# Designing a minibinder against an AbiV family protein

The target, a bacterial AbiV family abortive infection protein: MDVFEFILGMARTDENLIRSAEELDKAIDHIVSLIQDACTLYFAAGYPSSAFLSITACEEVVKAHIGSFTDGKHPEKEGRNVFRDHKTKHAMAALPTVPMGQRLEDVLGKEELRRVMNMAQNAGFVQARENALYFQREKGSLVIPSEKIDKKLARSLALFAIEVFDDALVGMTNHSYEMGNITDALFEQIKNT

The starting minibinder, 86 residues long: MSEEELVELDLEDYLVSYVVSDDPDPPDGVIGILIVRYEDEDGEPREADFEVIRRHGKLKVKAPPDLGLNLDVELYDALVEFVRSL

This is the structural model for those sequences.
Amino acid sequence: MDVFEFILGMARTDENLIRSAEELDKAIDHIVSLIQDACTLYFAAGYPSSAFLSITACEEVVKAHIGSFTDGKHPEKEGRNVFRDHKTKHAMAALPTVPMGQRLEDVLGKEELRRVMNMAQNAGFVQARENALYFQREKGSLVIPSEKIDKKLARSLALFAIEVFDDALVGMTNHSYEMGNITDALFEQIKNT
Amino acid sequence: MSEEELVELDLEDYLVSYVVSDDPDPPDGVIGILIVRYEDEDGEPREADFEVIRRHGKLKVKAPPDLGLNLDVELYDALVEFVRSL
């Protein structure tokens, strides 16, 4: 399920997906596991697979973040609209507010950061995910993922996934803060490549 | 010792105050506390302390340790917007 379809689903329900700090910590462990695996693949030069897991981690962050909120029981919210200002605004905020933070910009530079942000905001992650997994025939040639996803893109996406996790989830529980220490160390390792 | 200051957030069910940390070290760390007072579903008075943290060049609102997962999204968004105005 892509992030857009998930947001639409949340607007149609009164129940939150994540119902306790224990459940959120469980989702956080899963997300950190995805990030760790993406970094492992990156260091092994498995750039398409690393990129796929980085994108998946971003999507799971959005699910965990938005899924932790409820609008409560409120009579004026019966017969919900497809998008509510609060949930739509919050979903956009679950993507990193990267222009507001220096860590990712300092490492990627403005041009590369703009490229990654455009992918996240314009469904470019859908295309990148497909490119990361499947060979396709294009104009008389068979094209494989390693021809479309290079080291630079995989690095950018891994760093972006770490920043998305940090921005949206670190601080929501004591455990998330501890997991932020793990992803901080991964950020440092990736940025030096 | 910092003084507690009321924060006007246009929220009917919450009374919010802000206390600046006595250690205003600009590096990463806790820079203040947002104190949120409200009544729970049973009418009991509650107080939740949200830490305001500088982390990686950004200001964040850290939820209480027990995480109010049924936290009102309007409250959380208002706290975040206030912190971003600091």

The binder's third and fourth strands lay against an acidic patch of the target, formed by Glu163, Asp166, Asp167 and Asp184, and along a target loop running from Val170 to Thr173. The binder's helix faced the target's Phe69, His86 and His90, while the loop before that helix approached the target's Ser20 and Ala21.

All structures and binding effects described here were computed, not measured. Each round was compared with the incumbent, the best design up to that point.

## The acidic patch

Round 1 changed binder Arg55 to Phe. On the third strand, the arginine had rested against the target's Val170 and formed salt bridges with Asp166 and Asp184. The variant's predicted binding was judged worse than the incumbent's. It could not be placed reliably on the target, but removing a positive charge from between two carboxylates was a plausible cause.

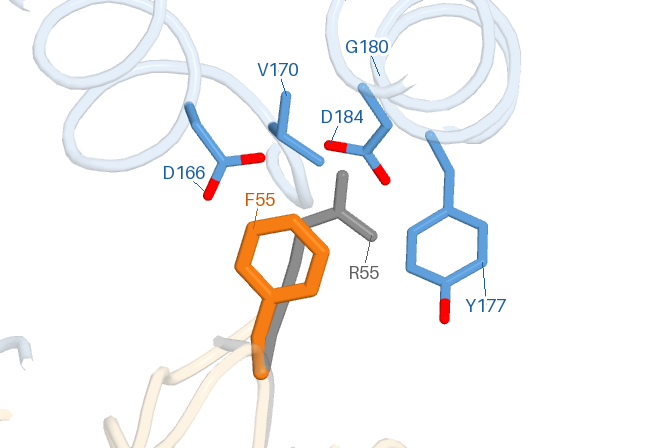
Arg55 to Phe, overlaid on the earlier pose near target Asp166 and Asp184, with the old side chain gray, the new one orange and target residues blue. Only one of the repeated predictions is pictured each time, with dashes for its possible hydrogen bonds; the text goes by what most predictions agree on, which may be fewer bonds.

Round 2 changed binder Lys60 to His. This fourth-strand lysine had hydrogen-bonded to the target backbone at Asp166, Asp167 and Val170, and paired with the charge of Asp166. Predicted binding held steady, and the incumbent stayed. Histidine merely leaned on Asp167, though new contacts elsewhere, including binder Asp77 with target His90, may have compensated.

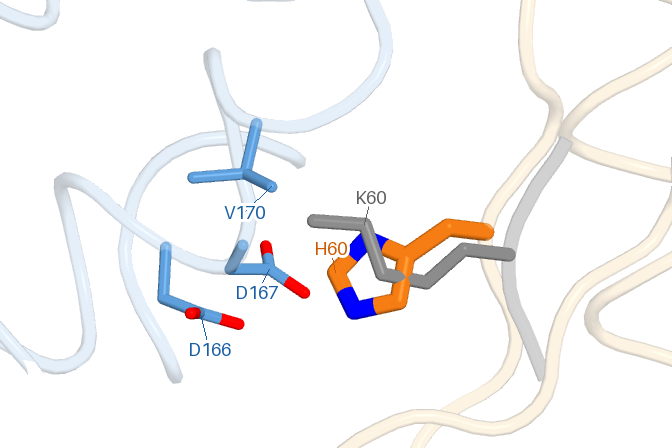
Lys60 to His, beside target Asp166, Asp167 and Val170.

## The binder's helix and the loop before it

Round 3 changed binder Leu67 to Tyr, Tyr76 to Val and Arg84 to Ile. Leu67 had no lasting target contact, while on the helix Tyr76 had touched the target's Phe69 and His90, and Arg84 its Met100. The variant was predicted to perform like the incumbent and was not kept. In a shifted pose, only Val76 of the three met the target, at Phe69, suggesting that the lost contacts were dispensable in this design.

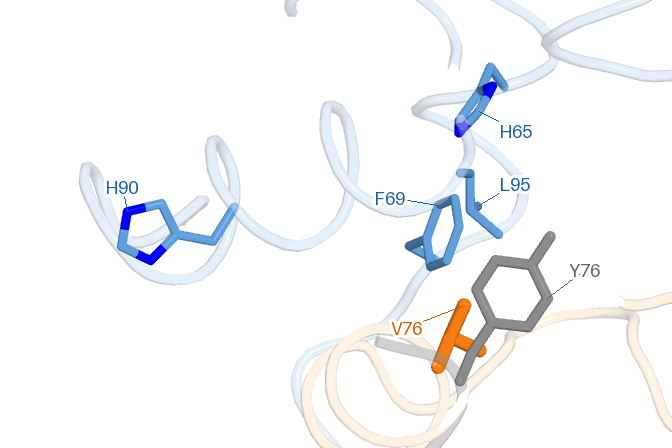
Tyr76 to Val, with target His65, Phe69, His90 and Leu95.

Round 4 changed binder Ala63 to Pro. This loop alanine had shared a backbone hydrogen bond with the target's Gly171 and touched Met172. The modelled hold on the target was stronger, making this the incumbent. Proline, which has no amide hydrogen, lost the bond but stayed against Met172, and binder Leu71 gained a backbone bond with target Thr70. The rigid ring may have favored a useful loop shape.

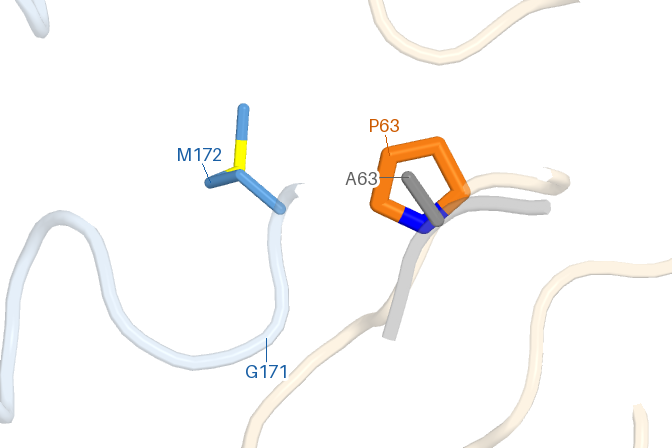
Ala63 to Pro, beside target Gly171 and Met172.

Round 5 changed binder Ile53 to Val, Pro63 back to Ala and Leu71 to Phe. Ile53 had contacted the target's Tyr177, Pro63 its Met172, and Leu71 its Phe69 and Thr70. Binding was expected to increase, and all three substitutions were carried forward. The pose moved: Ala63 regained its bond to Gly171, Val53 only grazed Tyr177, and Phe71 had no consistent partner. Binder Arg55 now reached target Tyr177, and Pro65 met target Asn174, so the gain may have come from reseating the binder, though no single substitution could be credited.

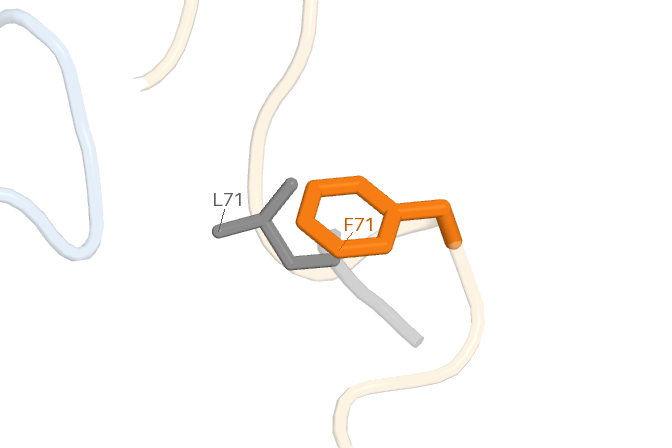
Leu71 to Phe, with the old binder overlaid on the new pose and no target residue near enough to draw.

## Charged contacts and the helix face

Round 6 changed binder Arg55 to Tyr, His56 to Asp and Asp77 to Gln. Arg55 had bridged the target's Asp166 and Asp184, His56 had hydrogen-bonded to its Arg103 and Asp184, and Asp77 had brushed its Phe69 and His90. The complex was predicted to be far less stable. No trustworthy pose emerged, but removing a positive charge and adding a negative one probably suited the acidic patch poorly.

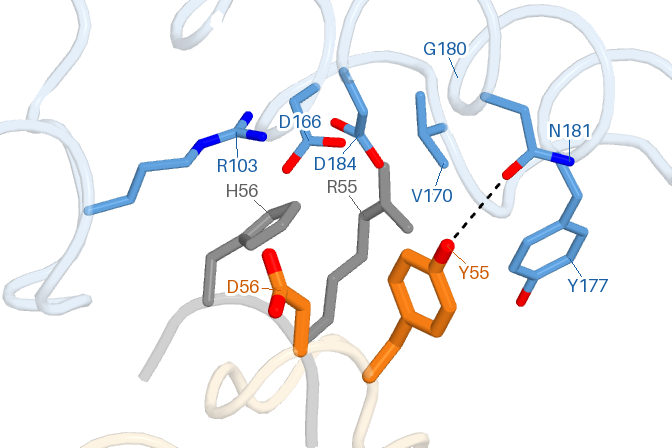
Arg55 to Tyr and His56 to Asp, near target Arg103, Asp166 and Asp184.

Round 7 changed binder Tyr14 to Glu, Ala63 to Met and Asp77 to Lys. Tyr14 had no regular partner, Ala63 had bonded to target Gly171, and Asp77 had skimmed target Phe69 and His90. Against the incumbent, computed binding was judged worse. Met63 kept the bond and added target Met172, Lys77 met target Phe4, and Glu14 remained unengaged. The pose shifted and binder Arg55 lost its packing against Tyr177 and Gly180, which may have contributed.

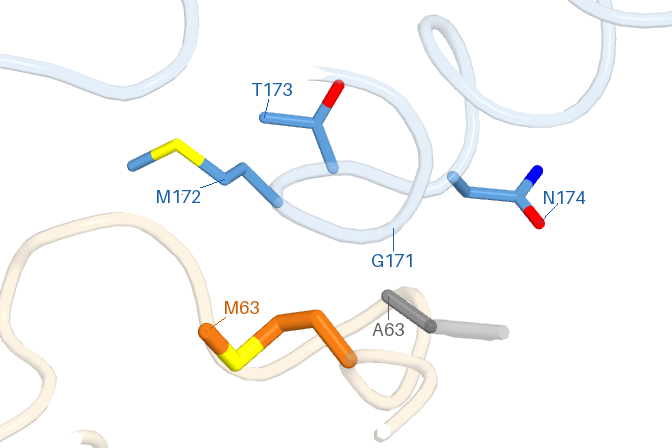
Ala63 to Met, alongside target Gly171 through Asn174.

Round 8 changed binder Leu67 to Tyr, Val73 to Ala and Val80 to Thr. Only Val73, on the helix, had consistently touched the target, at Ser68, Phe69 and Met172. Predicted binding was much higher, and the variant became the incumbent. Ala73 retained Ser68 and Phe69, Tyr67 and Thr80 formed no lasting contacts, and binder Lys58 lost its salt bridges to Glu163 and Asp166. A smaller residue may have let the helix settle, but the contacts did not explain so large a gain.

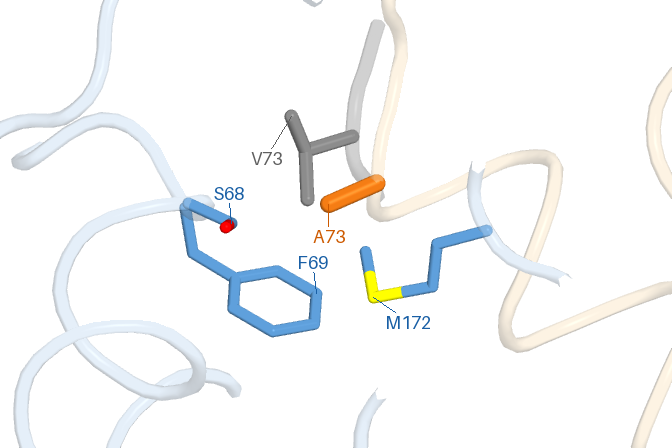
Val73 to Ala, with target Ser68, Phe69 and Met172.

Round 9 changed binder Tyr67 back to Leu, Tyr76 to Lys and Glu81 to Tyr. Tyr76 had hydrogen-bonded to the target's Val170 backbone and lain across Gly171 and Met172. Glu81 had grazed target Lys89, and Tyr67 had no partner. In the model, this binder fell far short of the incumbent. The pose moved, Lys76 scarcely reached Met172, and the other two made no regular contact. Losing the aromatic ring and hydroxyl at 76 was a likely cost, although it was not tested alone.

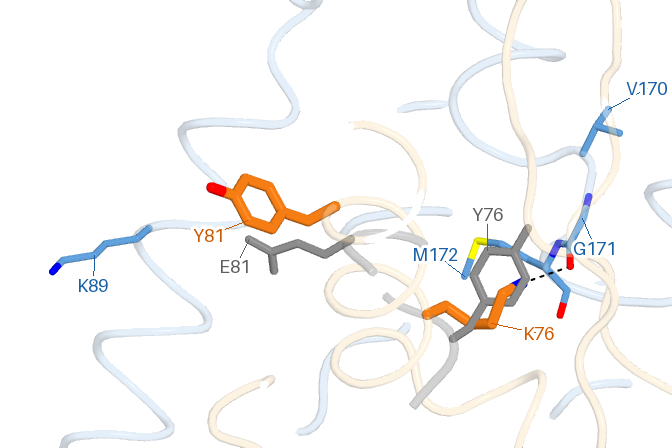
Tyr76 to Lys and Glu81 to Tyr, with target Lys89, Val170, Gly171 and Met172.

Round 10 changed binder His56 to Glu, Ala63 to Asn and Asp77 to Val. His56 had hydrogen-bonded to the target's Arg103 and Asp184, Ala63 to its Gly171, and Asp77, by now, to its His90. The predicted grip was much weaker. In an altered pose, Glu56 paired with Arg103 but sat near target Asp184 and Glu188, Asn63 kept the backbone bond, and Val77 left His90. Charge repulsion and the lost helix contact may both have mattered.

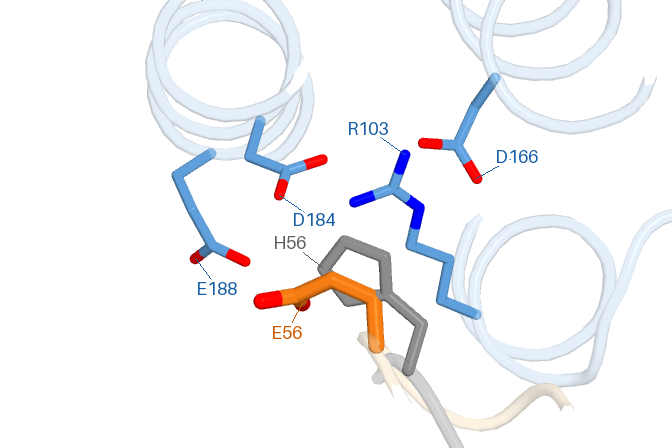
His56 to Glu, among target Arg103, Asp166, Asp184 and Glu188.

Round 11 changed binder Val83 to Ala, at a helix position without sustained target contact. Binding was expected to stay level, so the incumbent remained. Alanine was likewise unengaged, which probably explained the tolerance. Binder Tyr76 lost its bond to target Val170, hinting that this bond alone was not essential.

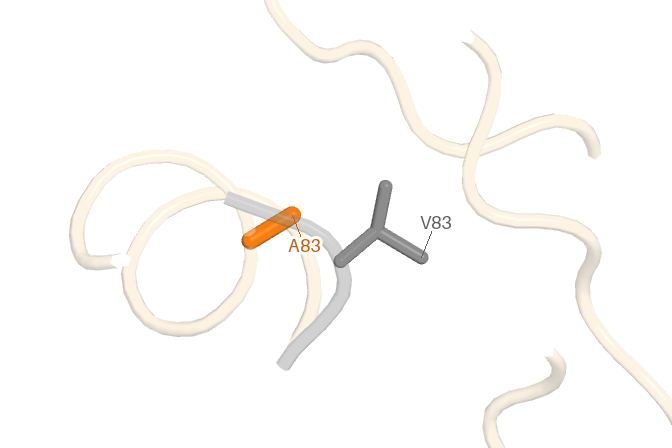
Val83 to Ala, with no target residue close enough to show.

## Around the target's Gly171 loop

Round 12 changed binder Ala63 to Val. Alanine had bonded to the target's Gly171 and rested on Thr173. The modelled complex was less stable. Valine touched Met172 and Thr173 but lost the bond, and binder Pro65 left target Asn174. Proline had also lost that bond yet improved an earlier design, so the more likely trouble was how the branched valine fitted this loop.

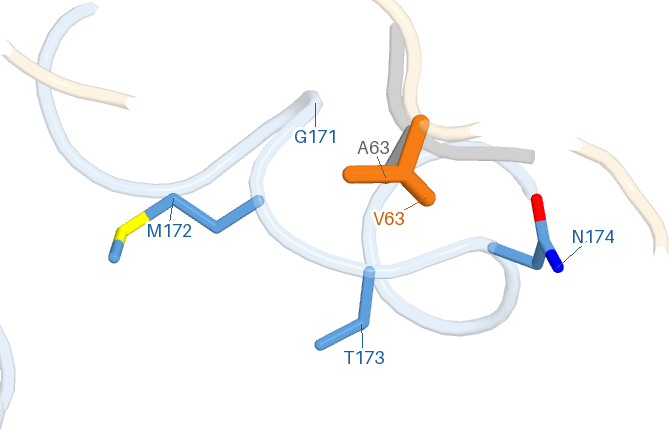
Ala63 to Val, beside target Gly171, Met172, Thr173 and Asn174.

Round 13 changed binder His56 to Tyr, Pro65 to Glu and Phe71 to Ile. His56 had linked the target's Arg103 and Asp184, Pro65 had touched its Asn174, and Phe71 had by now nestled among its Ser20, Ala21, Leu24, Ser68 and Met172. Predicted binding was judged poorer than the incumbent's. With the binder repositioned, Tyr56 lacked histidine's hydrogen bonds, Glu65 still met Asn174, and Ile71 no longer reached Met172. Either loss could have contributed.

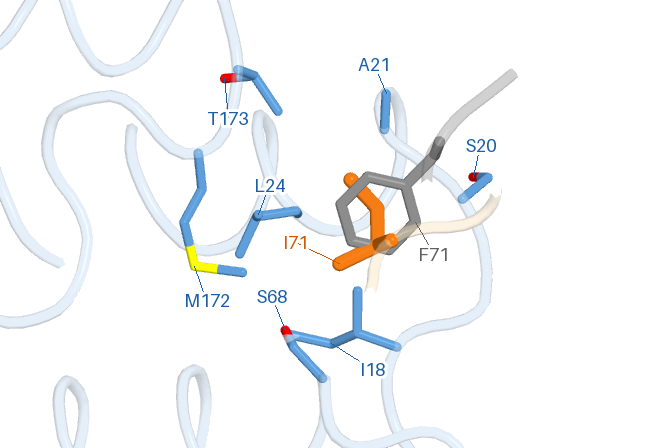
Phe71 to Ile, near target Ser20, Ala21, Leu24, Ser68 and Met172.

Round 14 changed binder Pro65 to Ile, Ala73 to Lys and Arg84 to Ala. Pro65 had contacted the target's Asn174 and Ala73 its Ser68 and Phe69, while Arg84 had formed a salt bridge with its Asp167. Computed binding was much lower. Ile65 and Ala84 lost those contacts, and Lys73 kept only Phe69. The pose shifted, perhaps because a long, charged side chain fitted poorly where alanine had sat.

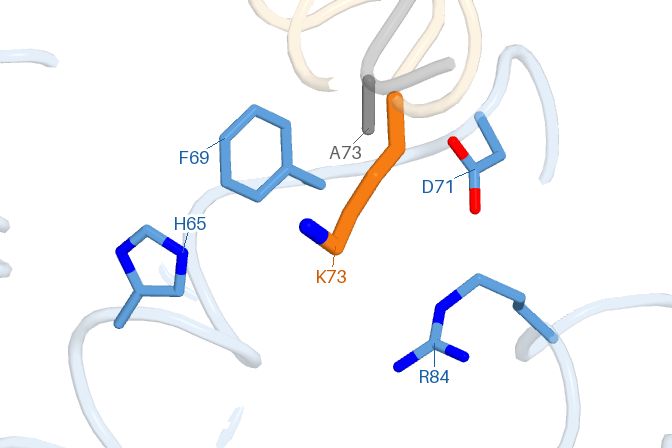
Ala73 to Lys, with the old binder overlaid on the new pose near target His65, Phe69, Asp71 and Arg84.

Round 15 changed binder Val61 to Asn. This fourth-strand valine had only brushed the target's Val170 and Gly171. The variant was predicted to underperform the incumbent by a wide margin. Asn61 grazed Gly171, but the pose moved, separating binder Ala63 and Pro65 from target Thr173 and Asn174. Valine favors strands more than asparagine does, so it may have supported the binder's own shape.

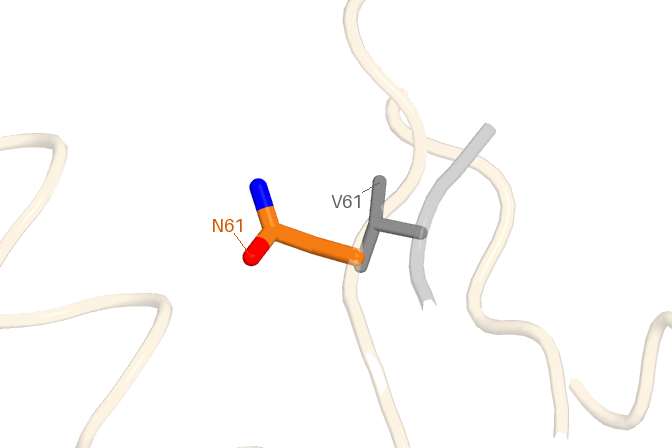
Val61 to Asn, with no target residue within drawing range.

## The whole interface

The best design came from round 8 and was predicted to bind far better than the start. It carried Ile53 to Val, Leu67 to Tyr, Leu71 to Phe, Val73 to Ala and Val80 to Thr.

Its sequence: MSEEELVELDLEDYLVSYVVSDDPDPPDGVIGILIVRYEDEDGEPREADFEVVRRHGKLKVKAPPDYGLNFDAELYDALTEFVRSL

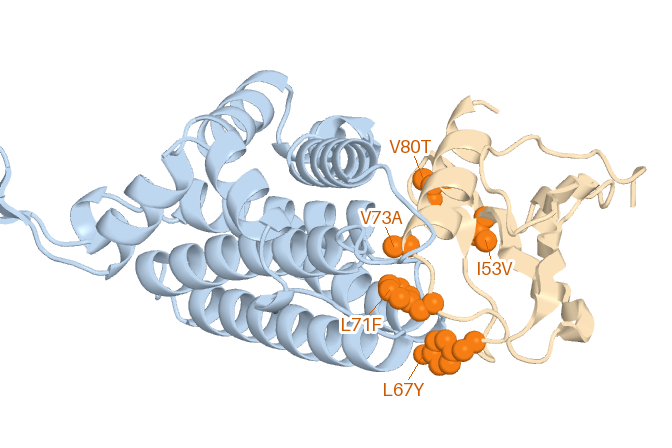
The final complex, with the target pale blue, the binder pale orange and side chains that differ from the start as orange spheres.

The predictions favored a binder that met the acidic patch with a positive Arg55 and a hydrogen-bonding His56. Along the target's Gly171 loop, they favored a strand-forming Val61 and alanine or, in one setting, proline at binder position 63. Evidence from combined substitutions, which was less direct, supported binder Pro65, aromatic residues at 71 and 76, a small residue at 73, Asp77 facing target His90, and Arg84 facing target Asp167. Histidine at 60 and alanine at 83 were tolerated.

The predictions disfavored designs with an aromatic residue at binder position 55, an acid at 56, asparagine at 61, valine at 63, or lysine at 73 or 76.